Designing a minibinder for the acetolactate synthase small subunit

The target is the small subunit of acetolactate synthase from Chloroflexota, or possibly one domain of it. The site is a mostly helical surface, where hydrophobic side chains lie among charged and polar ones.

Target sequence: MVGMLVENYPGVLSQVIRLFSRKGYNIQSVAVDTTDNPDITRITIITYGDEMAAQFILRQLHKQVAVIAAKLLDRSSCVQRGLVMVKLASDTKEKRDEIIQVVNIFRGQIVDINQECLTVSITGDLEKIEAFIKLAEHFGILEIVQSGIVALDRGKTTIFDNN

Starting binder, 73 residues: GIRLIHKDEKNELLAIITDDDTAWIFDVSGEKITLLKETKLKNPTSIRSDEKRGEIVIKTEDGEFPFDKNGHN

Co-folded model of the target and the binder:
Amino acid sequence: MVGMLVENYPGVLSQVIRLFSRKGYNIQSVAVDTTDNPDITRITIITYGDEMAAQFILRQLHKQVAVIAAKLLDRSSCVQRGLVMVKLASDTKEKRDEIIQVVNIFRGQIVDINQECLTVSITGDLEKIEAFIKLAEHFGILEIVQSGIVALDRGKTTIFDNN
Amino acid sequence: GIRLIHKDEKNELLAIITDDDTAWIFDVSGEKITLLKETKLKNPTSIRSDEKRGEIVIKTEDGEFPFDKNGHN
């Protein structure tokens, strides 16, 4: 998982994403938005590659003019969050009740419901979201959308610190 | 679909059996939910709590399989 701060000007996101594409790294997740400074954008990228691939990308990012800071975000030292919404087929009351029970245990919310389907919202780390998606395949996924994953180092450490 | 659901409130474990006979064991303590084990069993028929051992026990054709907070059987 790679976190970065970049200057917020036209084309900067494309420039960063092309670095991953040109090196053949497949992106699992991208989250992008401004910081409290509207001239600076925070980008969080998760790749399917291993840690060696992530280290190589990190070195390449530090060479880019628009990149203000970049680091590997360690899952053991970060808090991370994403949101998933899943539209699930529920054509019987029994299926609906089962889905609601699981969503409540996962501390999610029902955000839409009718006689044929329900839409559920789950927030959590990547592991929780992936586990819910896997389980949801057994309910019948009609549609799914994810926000991407954001992360911050725990404590007082920021993206400008190497520790 | 789901065939069986069992939540162990005291040990904060969740067991789910899906229609393909896959067992899913989750740690549901606190805000974090962790998938401890995902495994296929031979005709799982029931899920119960063993509160003394802090385990969920799944009955199958091959006998009973316990799962604890570490996902061990």
């Amino acid at each position: 998982m790679v976190g970065m701060l970049v200057e917020n000007y036209p084309g900067v996101l494309s420039q960063v994403i092309r670095l991953f594409s040109r090196k053949g790294y497949n992106i699992q997740s991208v989250a992008v938005d401004t910081t409290d400074n509207p001239d600076i954008t925070r980008i969080t990228i998760i790749t399917y590659g291993d840690e060696m691939a992530a280290q190589f990308i990190l070195r390449q990012l530090h060479k880019q003019v628009a990149v203000i800071a970049a680091k590997l975000l360690d899952r053991s030292s970060c808090v991370q969050r994403g949101l998933v919404m899943v539209k699930l087929a529920s054509d019987t009351k029994e299926k609906r009740d089962e889905i609601i029970q699981v969503v409540n245990i996962f501390r999610g919310q029902i955000v839409d419901i009718n006689q044929e389907c329900l839409t559920v919202s789950i927030t959590g780390d990547l592991e929780k979201i992936e586990a819910f998606i896997k389980l949801a395949e057994h309910f019948g996924i009609l549609e799914i959308v994810q926000s991407g994953i954001v992360a911050l180092d725990r404590g007082k450490t920021t993206i400008f610190d190497n520790n | 679909g789901i065939r069986l659901i069992h939540k162990d409130e005291k040990n904060e474990l969740l067991a789910i059996i899906t229609d393909d006979d896959t067992a899913w064991i989750f740690d549901v303590s606190g805000e974090k939910i962790t998938l401890l084990k995902e495994t296929k069993l031979k005709n799982p028929t029931s899920i119960r709590s063993d509160e003394k051992r802090g385990e969920i026990v799944i009955k199958t054709e091959d006998g009973e399989f316990p799962f604890d907070k570490n996902g061990h059987n």

All structures and binding effects described here come from computation rather than experiment. Each trial mutates the template, meaning the best binder so far, and is compared with it. Mutations are always in the binder. The first template is the starting sequence, which has no reliably modelled position on the target.

1. What does Ile2Asn/Lys7Leu/Glu31Gln/Leu35Ala do to the starting binder? Predicted affinity is lower, and the template stays. The mutations remove hydrophobic bulk at loop position 2 and at position 35 in strand 4, and remove charges from strand 1 and another loop. Neither binder can be placed with confidence, so contacts cannot explain the difference.

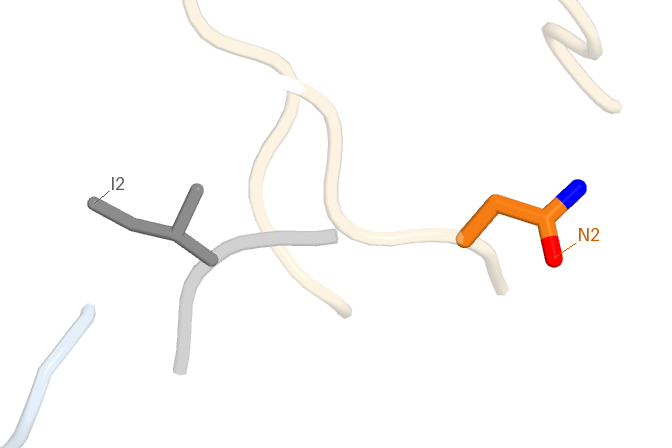
Ile2Asn, with the old binder laid onto the new pose and no target residue near enough to draw; close-ups show old side chains in gray, new ones in orange and target residues in blue. Each close-up shows one of several predicted models, with close polar atoms joined by dashes; some don't hold up in repeat predictions, and the text doesn't count them.

2. How does the binder respond to Arg3Phe/Gly30Asp? Predicted affinity is about the same, so neither mutation is kept. One loop trades a positive charge for an aromatic ring, and another gains an acid in place of flexible glycine. The binder still has no dependable placement, leaving no contacts to compare.

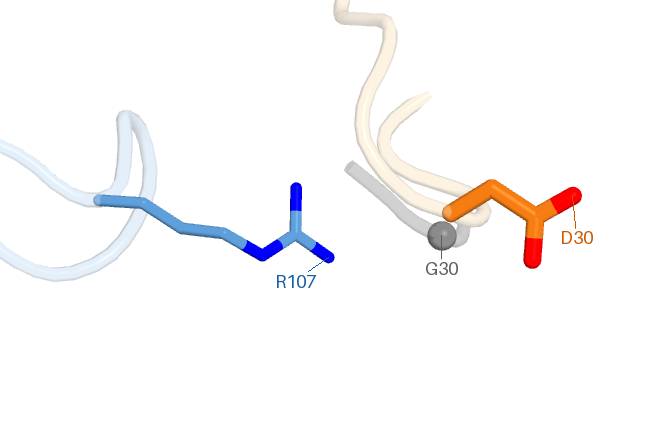
Gly30Asp, shown with target Arg107.

3. What comes of Lys7His/Trp24Leu/Gly30Asp? Predicted affinity rises sharply, and this becomes the template. A defined interface appears: His7 in strand 1 rests against target Ile105, Leu24 in strand 3 grazes target Leu135 and His138, and Asp30 forms a salt bridge with target Arg107. Replacing a bulky tryptophan and a charged lysine may let the strands settle against the helices. Gly30Asp made no headway alongside Arg3Phe in trial 2, so it is probably insufficient alone, but the credit cannot be divided.

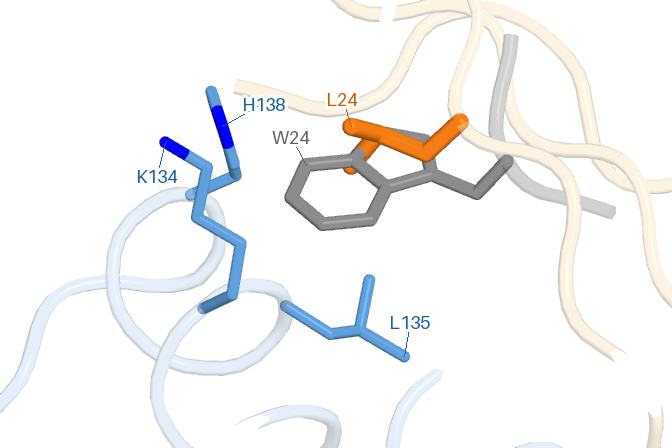
Trp24Leu, shown with target Lys134, Leu135 and His138.

4. What happens with His7Tyr/Phe26Tyr? Predicted affinity falls steeply, the binder loses its defined position, and the template stands. His7 lay against target Ile105, while Phe26 in strand 3 sat among target Phe106, Ala131 and Leu135. Tyrosine may be too large at 7, or its hydroxyl at 26 may be buried without a hydrogen-bonding partner.

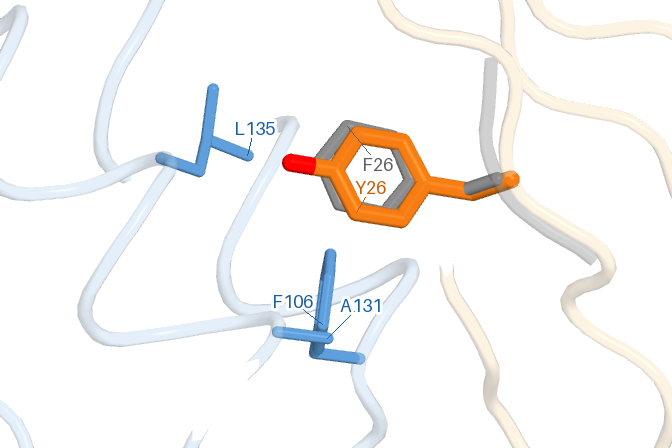
Phe26Tyr, shown with target Phe106, Ala131 and Leu135.

5. How does Ile2Leu/Ile5Leu/Leu14Lys/Phe26Ile fare? It is predicted to be very harmful and is dropped. In the template, Ile2 meets target Phe139, Ile5 meets target Glu98, and Leu14 in strand 2 meets target Ile105. The variant has no reliable placement. Putting a charge beside that isoleucine and removing the ring at 26 are plausible causes, though neither is tested alone.

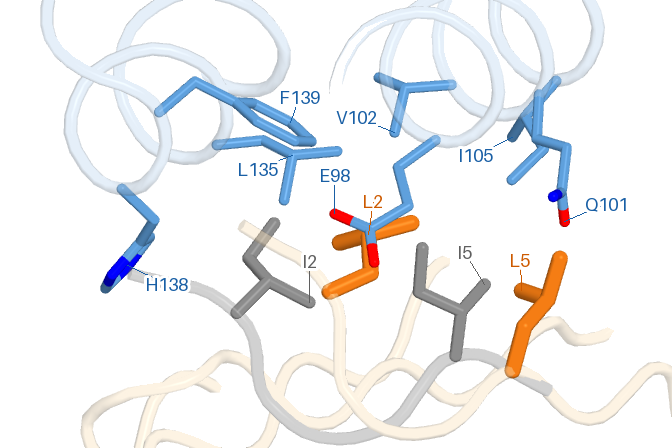
Ile2Leu and Ile5Leu amid target Glu98, Gln101, Val102, Ile105, Leu135, His138 and Phe139.

6. What is the effect of Ile2Thr/Leu24Met/Val28Ile? Predicted affinity is much lower, and the template is unchanged. Threonine offers less hydrophobic surface where Ile2 met target Phe139. Methionine is longer and more flexible than Leu24, and isoleucine adds a carbon where Val28 in strand 3 met target Ile105. Modest as these changes look, together they leave no convincing complex.

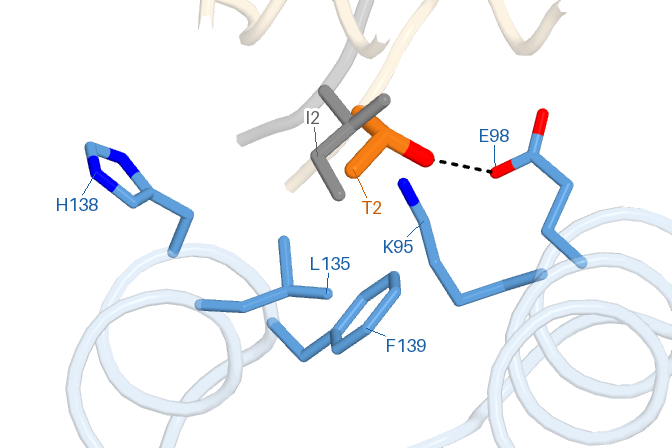
Ile2Thr, shown with target Lys95, Glu98, Leu135, His138 and Phe139.

7. Where does Ile2Arg/Glu38Leu lead? Predicted affinity is higher, and both mutations enter the template. Leu38 in strand 4 gives up the glutamate's salt bridge to target Lys134 but still lies against that residue, presumably along its hydrocarbon stem. Position 2 lets go of target Phe139, and binder Gly1 loses a backbone hydrogen bond to target His138. Meanwhile binder Arg3 gains contact with target Lys95 and a salt bridge to target Glu98. The benefit could come from this rearranged terminus, from the leucine, or from both.

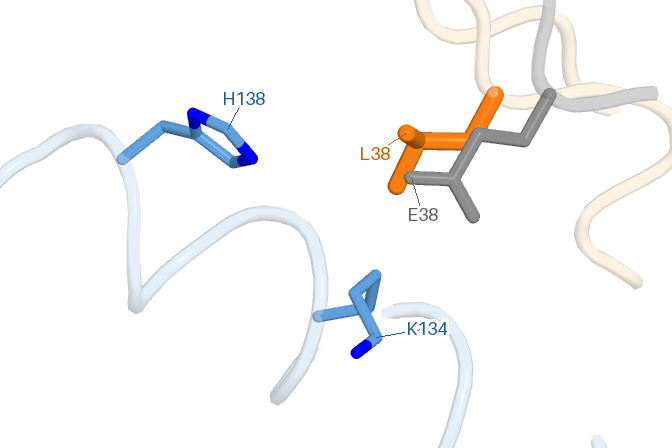
Glu38Leu, shown with target Lys134 and His138.

8. What follows from His7Gly/Ile33Phe? Predicted affinity falls a long way, with no trustworthy placement left, and the pair is discarded. Glycine removes the side chain that met target Ile105 and tends to weaken strands. Ile33 in strand 4 nestled against target Phe106 and Lys128, sharing a backbone-to-backbone hydrogen bond with the lysine. A larger ring there might push the chains apart.

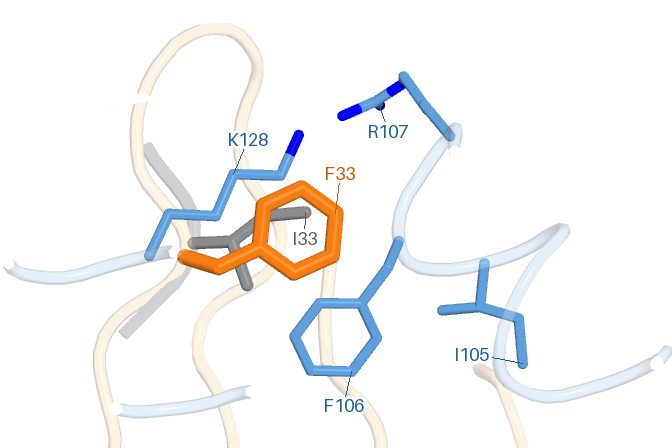
Ile33Phe, shown with target Ile105, Phe106, Arg107 and Lys128.

9. How does the template take Ile5Val/Phe26Tyr/Asp30Gly/Ile33Ala? The set is predicted to be very harmful and is not kept. It trims Ile5, which touched target Glu98 and Gln101, and Ile33, which touched target Phe106 and Lys128. It also removes Asp30, by now only brushing target Arg107. The modelled complex is no longer dependable, as in trial 4, which adds to the suspicion on the shared Phe26Tyr without isolating it.

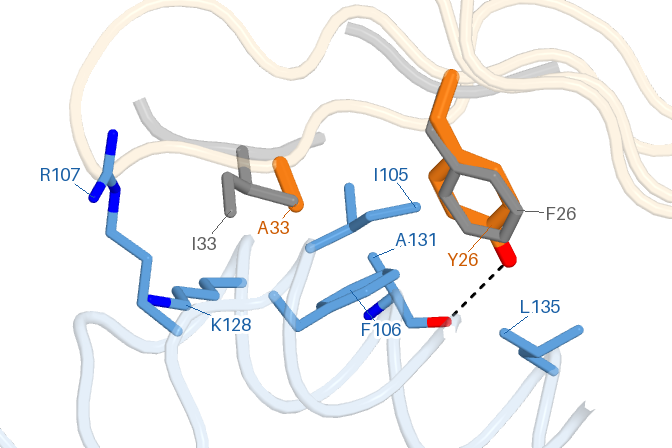
Ile33Ala and Phe26Tyr amid target Ile105, Phe106, Arg107, Lys128, Ala131 and Leu135.

10. What does Asp20Phe/Val28Ile/Asp30Ile/Leu35Ile bring? Predicted affinity is far lower, so the template remains. The binder still docks, and Ile28 keeps the valine's contact with target Ile105. However, loop position 20 loses its light touch on target His138, and Ile35 holds target Lys134 but no longer reaches target Ala131. Ile30 only skims target Arg107, as the aspartate did. Elsewhere, binder Leu24 parts from target Lys134, and binder Ser29 loses a backbone hydrogen bond to target Arg107. The added hydrophobic surface seems not to make up for a looser fit.

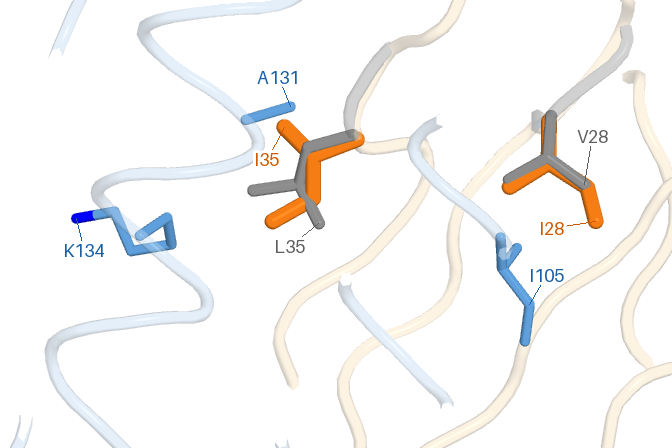
Leu35Ile and Val28Ile, shown with target Ile105, Ala131 and Lys134.

11. What results from Arg3Phe/Glu9Lys/Pro66Ala/His72Ser? Predicted affinity rises, and all four mutations are carried forward. Phe3 gives up the arginine's salt bridge to target Glu98 and its contact with target Lys95. It stays against target Glu98 and Phe139, adds target His138, and gains a backbone hydrogen bond to the glutamate. Positions 9, 66 and 72 have no lasting target contact before or after, so a ring among aromatic neighbours is the likeliest explanation, though indirect effects remain possible. Arg3Phe brought no gain in trial 2, perhaps because that binder had no settled interface to build on.

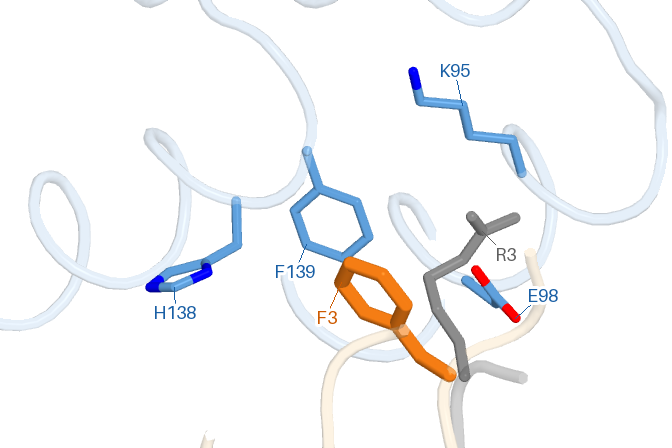
Arg3Phe, shown with target Lys95, Glu98, His138 and Phe139.

12. What does the model make of Ile5His/Leu24Asn/Lys32Asn/Thr34Glu? Predicted affinity falls sharply, and the template is retained. His5 gains a hydrogen bond to target Gln101 but leaves target Glu98. Asn24 loses the leucine's contacts with target Lys134, Leu135 and His138. In strand 4, Asn32 trades a salt bridge with target Glu127 for contact with target Asp125, and Glu34 also leaves that glutamate, possibly repelled by it. Binder Asp19 and Val28 gain hydrogen bonds, but binder Phe3 loses one and Phe26 slips off target Ala131. The new polar contacts apparently cannot replace the lost packing and charge pairing.

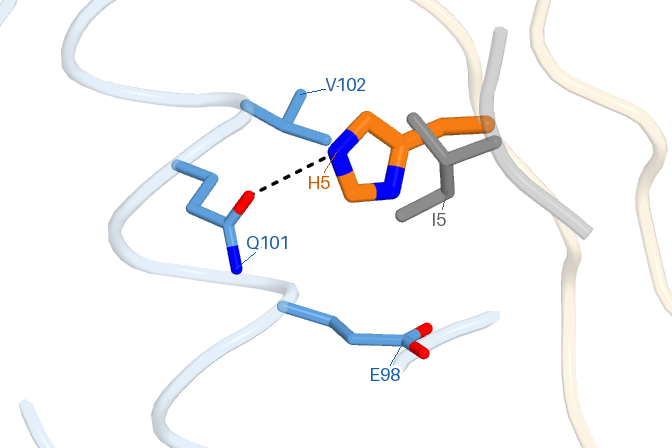
Ile5His, shown with target Glu98, Gln101 and Val102.

13. How does Phe3Met/Leu24Ser turn out? It is predicted to be strongly harmful and is set aside. Both template residues lean on target His138, with Phe3 also reaching target Phe139 and Leu24 target Leu135. A flexible chain and a small polar group probably cover this patch poorly, and the binder can no longer be placed reliably.

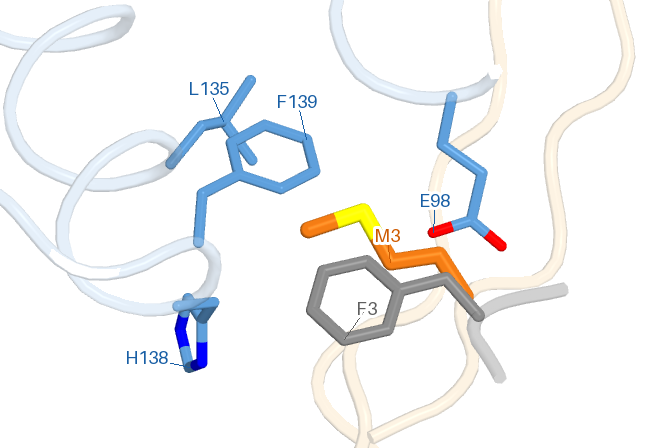
Phe3Met, shown with target Glu98, Leu135, His138 and Phe139.

14. What about Phe3Leu/Thr22Ser? Predicted affinity is lower, and neither mutation stays. Leu3 preserves the backbone hydrogen bond to target Glu98 and the contact with target Phe139, but misses target His138. Ser22 in strand 3, lacking threonine's methyl group, now only grazes that histidine, and binder Leu24 loses target Lys134. Both mutations thin the cover over target His138, suggesting that it matters.

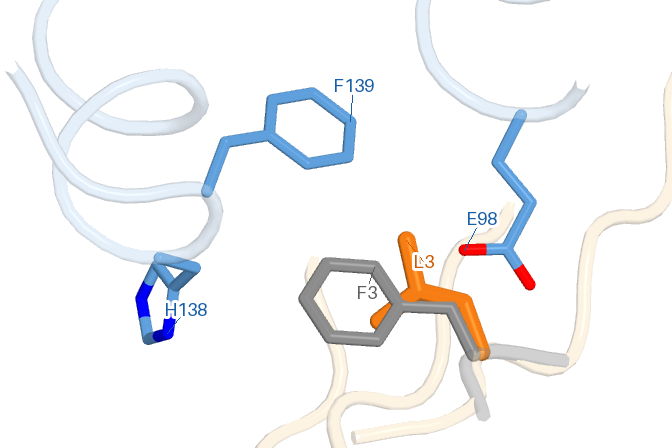
Phe3Leu, shown with target Glu98, His138 and Phe139.

15. What does Thr18Asn/Phe26Ala/Ile33Trp do? Predicted affinity is much lower, with no credible docking, and the template holds. Thr18 in strand 2 lay against target His138, and asparagine is more polar and less suited to a strand. Ala26 probably leaves a hollow over target Phe106, Ala131 and Leu135. Trp33 may crowd the spot where isoleucine fitted against target Phe106, Arg107 and Lys128.

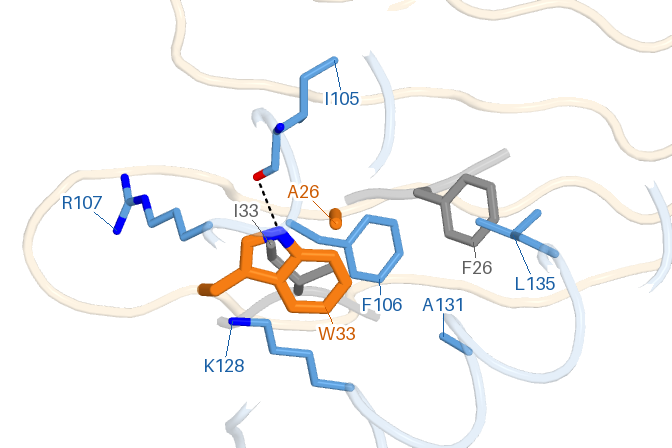
Ile33Trp and Phe26Ala amid target Ile105, Phe106, Arg107, Lys128, Ala131 and Leu135.

16. How does Thr18Glu/Leu24Met/Asp30Asn/Leu38Phe compare? Predicted affinity falls heavily, and the mutations are left behind. Thr18, Leu24 and Leu38 together covered target Lys134, Leu135 and His138, and each is replaced by something longer or bulkier. Asp30, which had a backbone hydrogen bond to target Arg107, loses its charge. No firm placement survives, as in trial 6, which also contained Leu24Met, but the cause is not isolated.

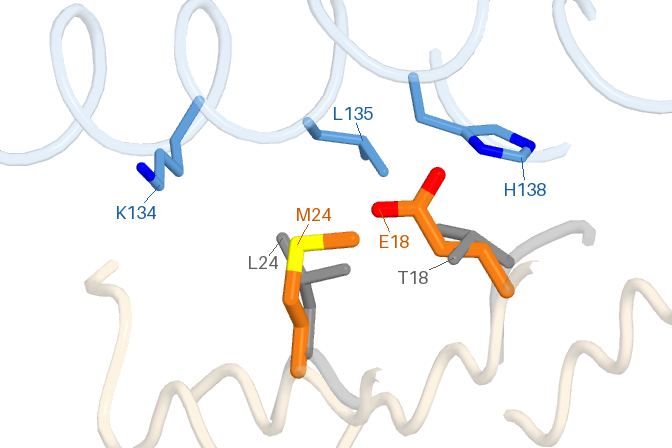
Leu24Met and Thr18Glu, shown with target Lys134, Leu135 and His138.

17. What is the outcome of Ile5Met/Phe26Ala/Ile33Arg/Thr34Ser? The combination is predicted to be very harmful, and the template is kept. Positions 5 and 34 lose the branched side chains that met target Gln101 and Glu127, respectively. Ala26 again removes the ring beside target Phe106, and Arg33 puts a positive charge where isoleucine touched target Arg107 and Lys128. Lost packing and repulsion could both explain why the binder's position becomes uncertain.

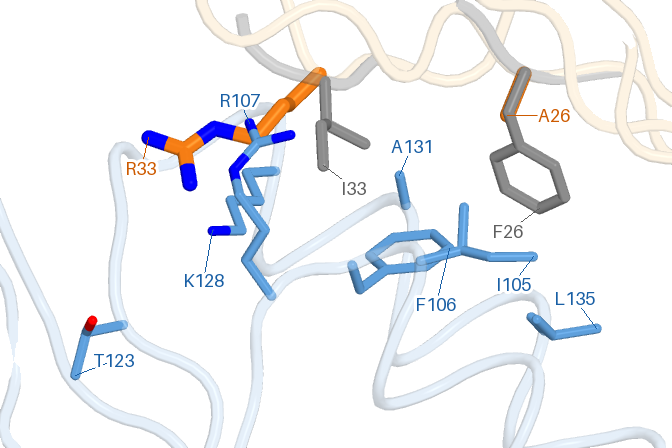
Ile33Arg and Phe26Ala, with the variant laid onto the earlier design's pose, near target Phe106, Arg107, Lys128, Ala131 and Leu135.

18. What happens under Phe3Leu/Phe26Leu/Ser29Met? Predicted affinity is far lower, the placement is unreliable, and the variant is dropped. Phe3Leu still allowed docking in trial 14, so the further damage likely involves the other mutations. Leu26 is hydrophobic but may not fill the ring's space against target Phe106, Ala131 and Leu135. Met29 adds bulk to strand 3 where serine just brushed target Arg107.

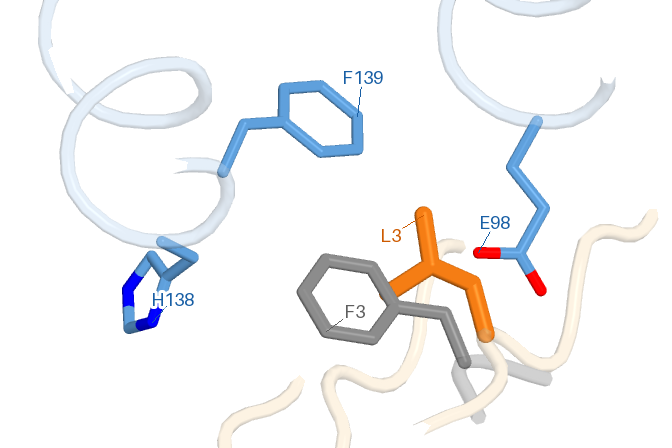
Phe3Leu beside target Glu98, His138 and Phe139.

19. How does Phe3His/Lys32Glu/Leu35Tyr perform? Predicted affinity falls steeply, no dependable complex remains, and the template stays. His3 offers a smaller, more polar ring where phenylalanine met target His138 and Phe139. Glu32 swaps the lysine's salt bridge with target Glu127 for likely repulsion. Tyr35 may be too large for the leucine's place against target Ala131 and Lys134.

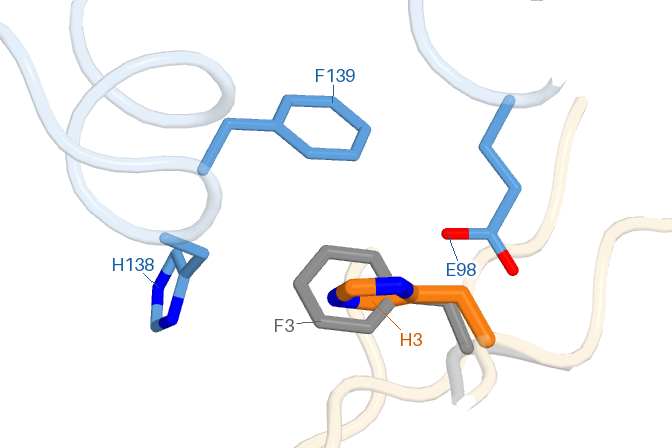
Phe3His, shown with target Glu98, His138 and Phe139.

The best design overall is the template from trial 11, with a confidently modelled interface and far higher predicted affinity than the start. It carries Ile2Arg/Arg3Phe/Lys7His/Glu9Lys/Trp24Leu/Gly30Asp/Glu38Leu/Pro66Ala/His72Ser.

Final sequence: GRFLIHHDKKNELLAIITDDDTALIFDVSDEKITLLKLTKLKNPTSIRSDEKRGEIVIKTEDGEFAFDKNGSN

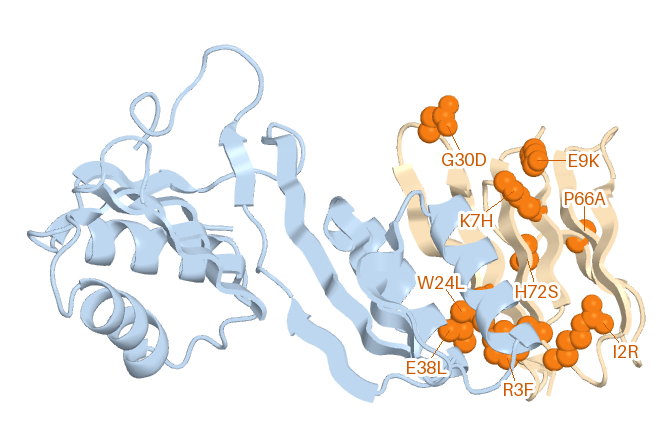
The whole final complex, with the target in pale blue, the binder in pale orange and side chains that differ from the start as orange spheres.

For this target, the predictions favor a closely fitted, largely hydrophobic face of strands laid across the helices. At its centre, they favor binder Phe26 against target Phe106, Ala131 and Leu135, with Ile33 beside target Phe106 and bonded through its backbone to target Lys128. Binder His7, Leu14 and Val28 surround target Ile105, and Ile5 meets target Glu98 and Gln101. Binder Ile16, never mutated, covers target Val102 and Leu135.

Around target His138, the predictions favor an aromatic Phe3 that also reaches target Phe139, compact threonines at binder positions 18 and 22, and leucine at 24. Binder Leu35 and Leu38 supply nonpolar contact along target Lys134. At the rim, the favored charges complement the target's: binder Lys32, helped by neutral Thr34, faces target Glu127, and binder Asp30 sits near target Arg107.

The predictions argue against replacing binder Phe26, resizing Ile33, making Leu14 or Leu24 polar, uncovering target His138, and placing acids opposite target Glu127. Because every trial combines mutations, these preferences are inferred from groups of changes and are not established for any single residue.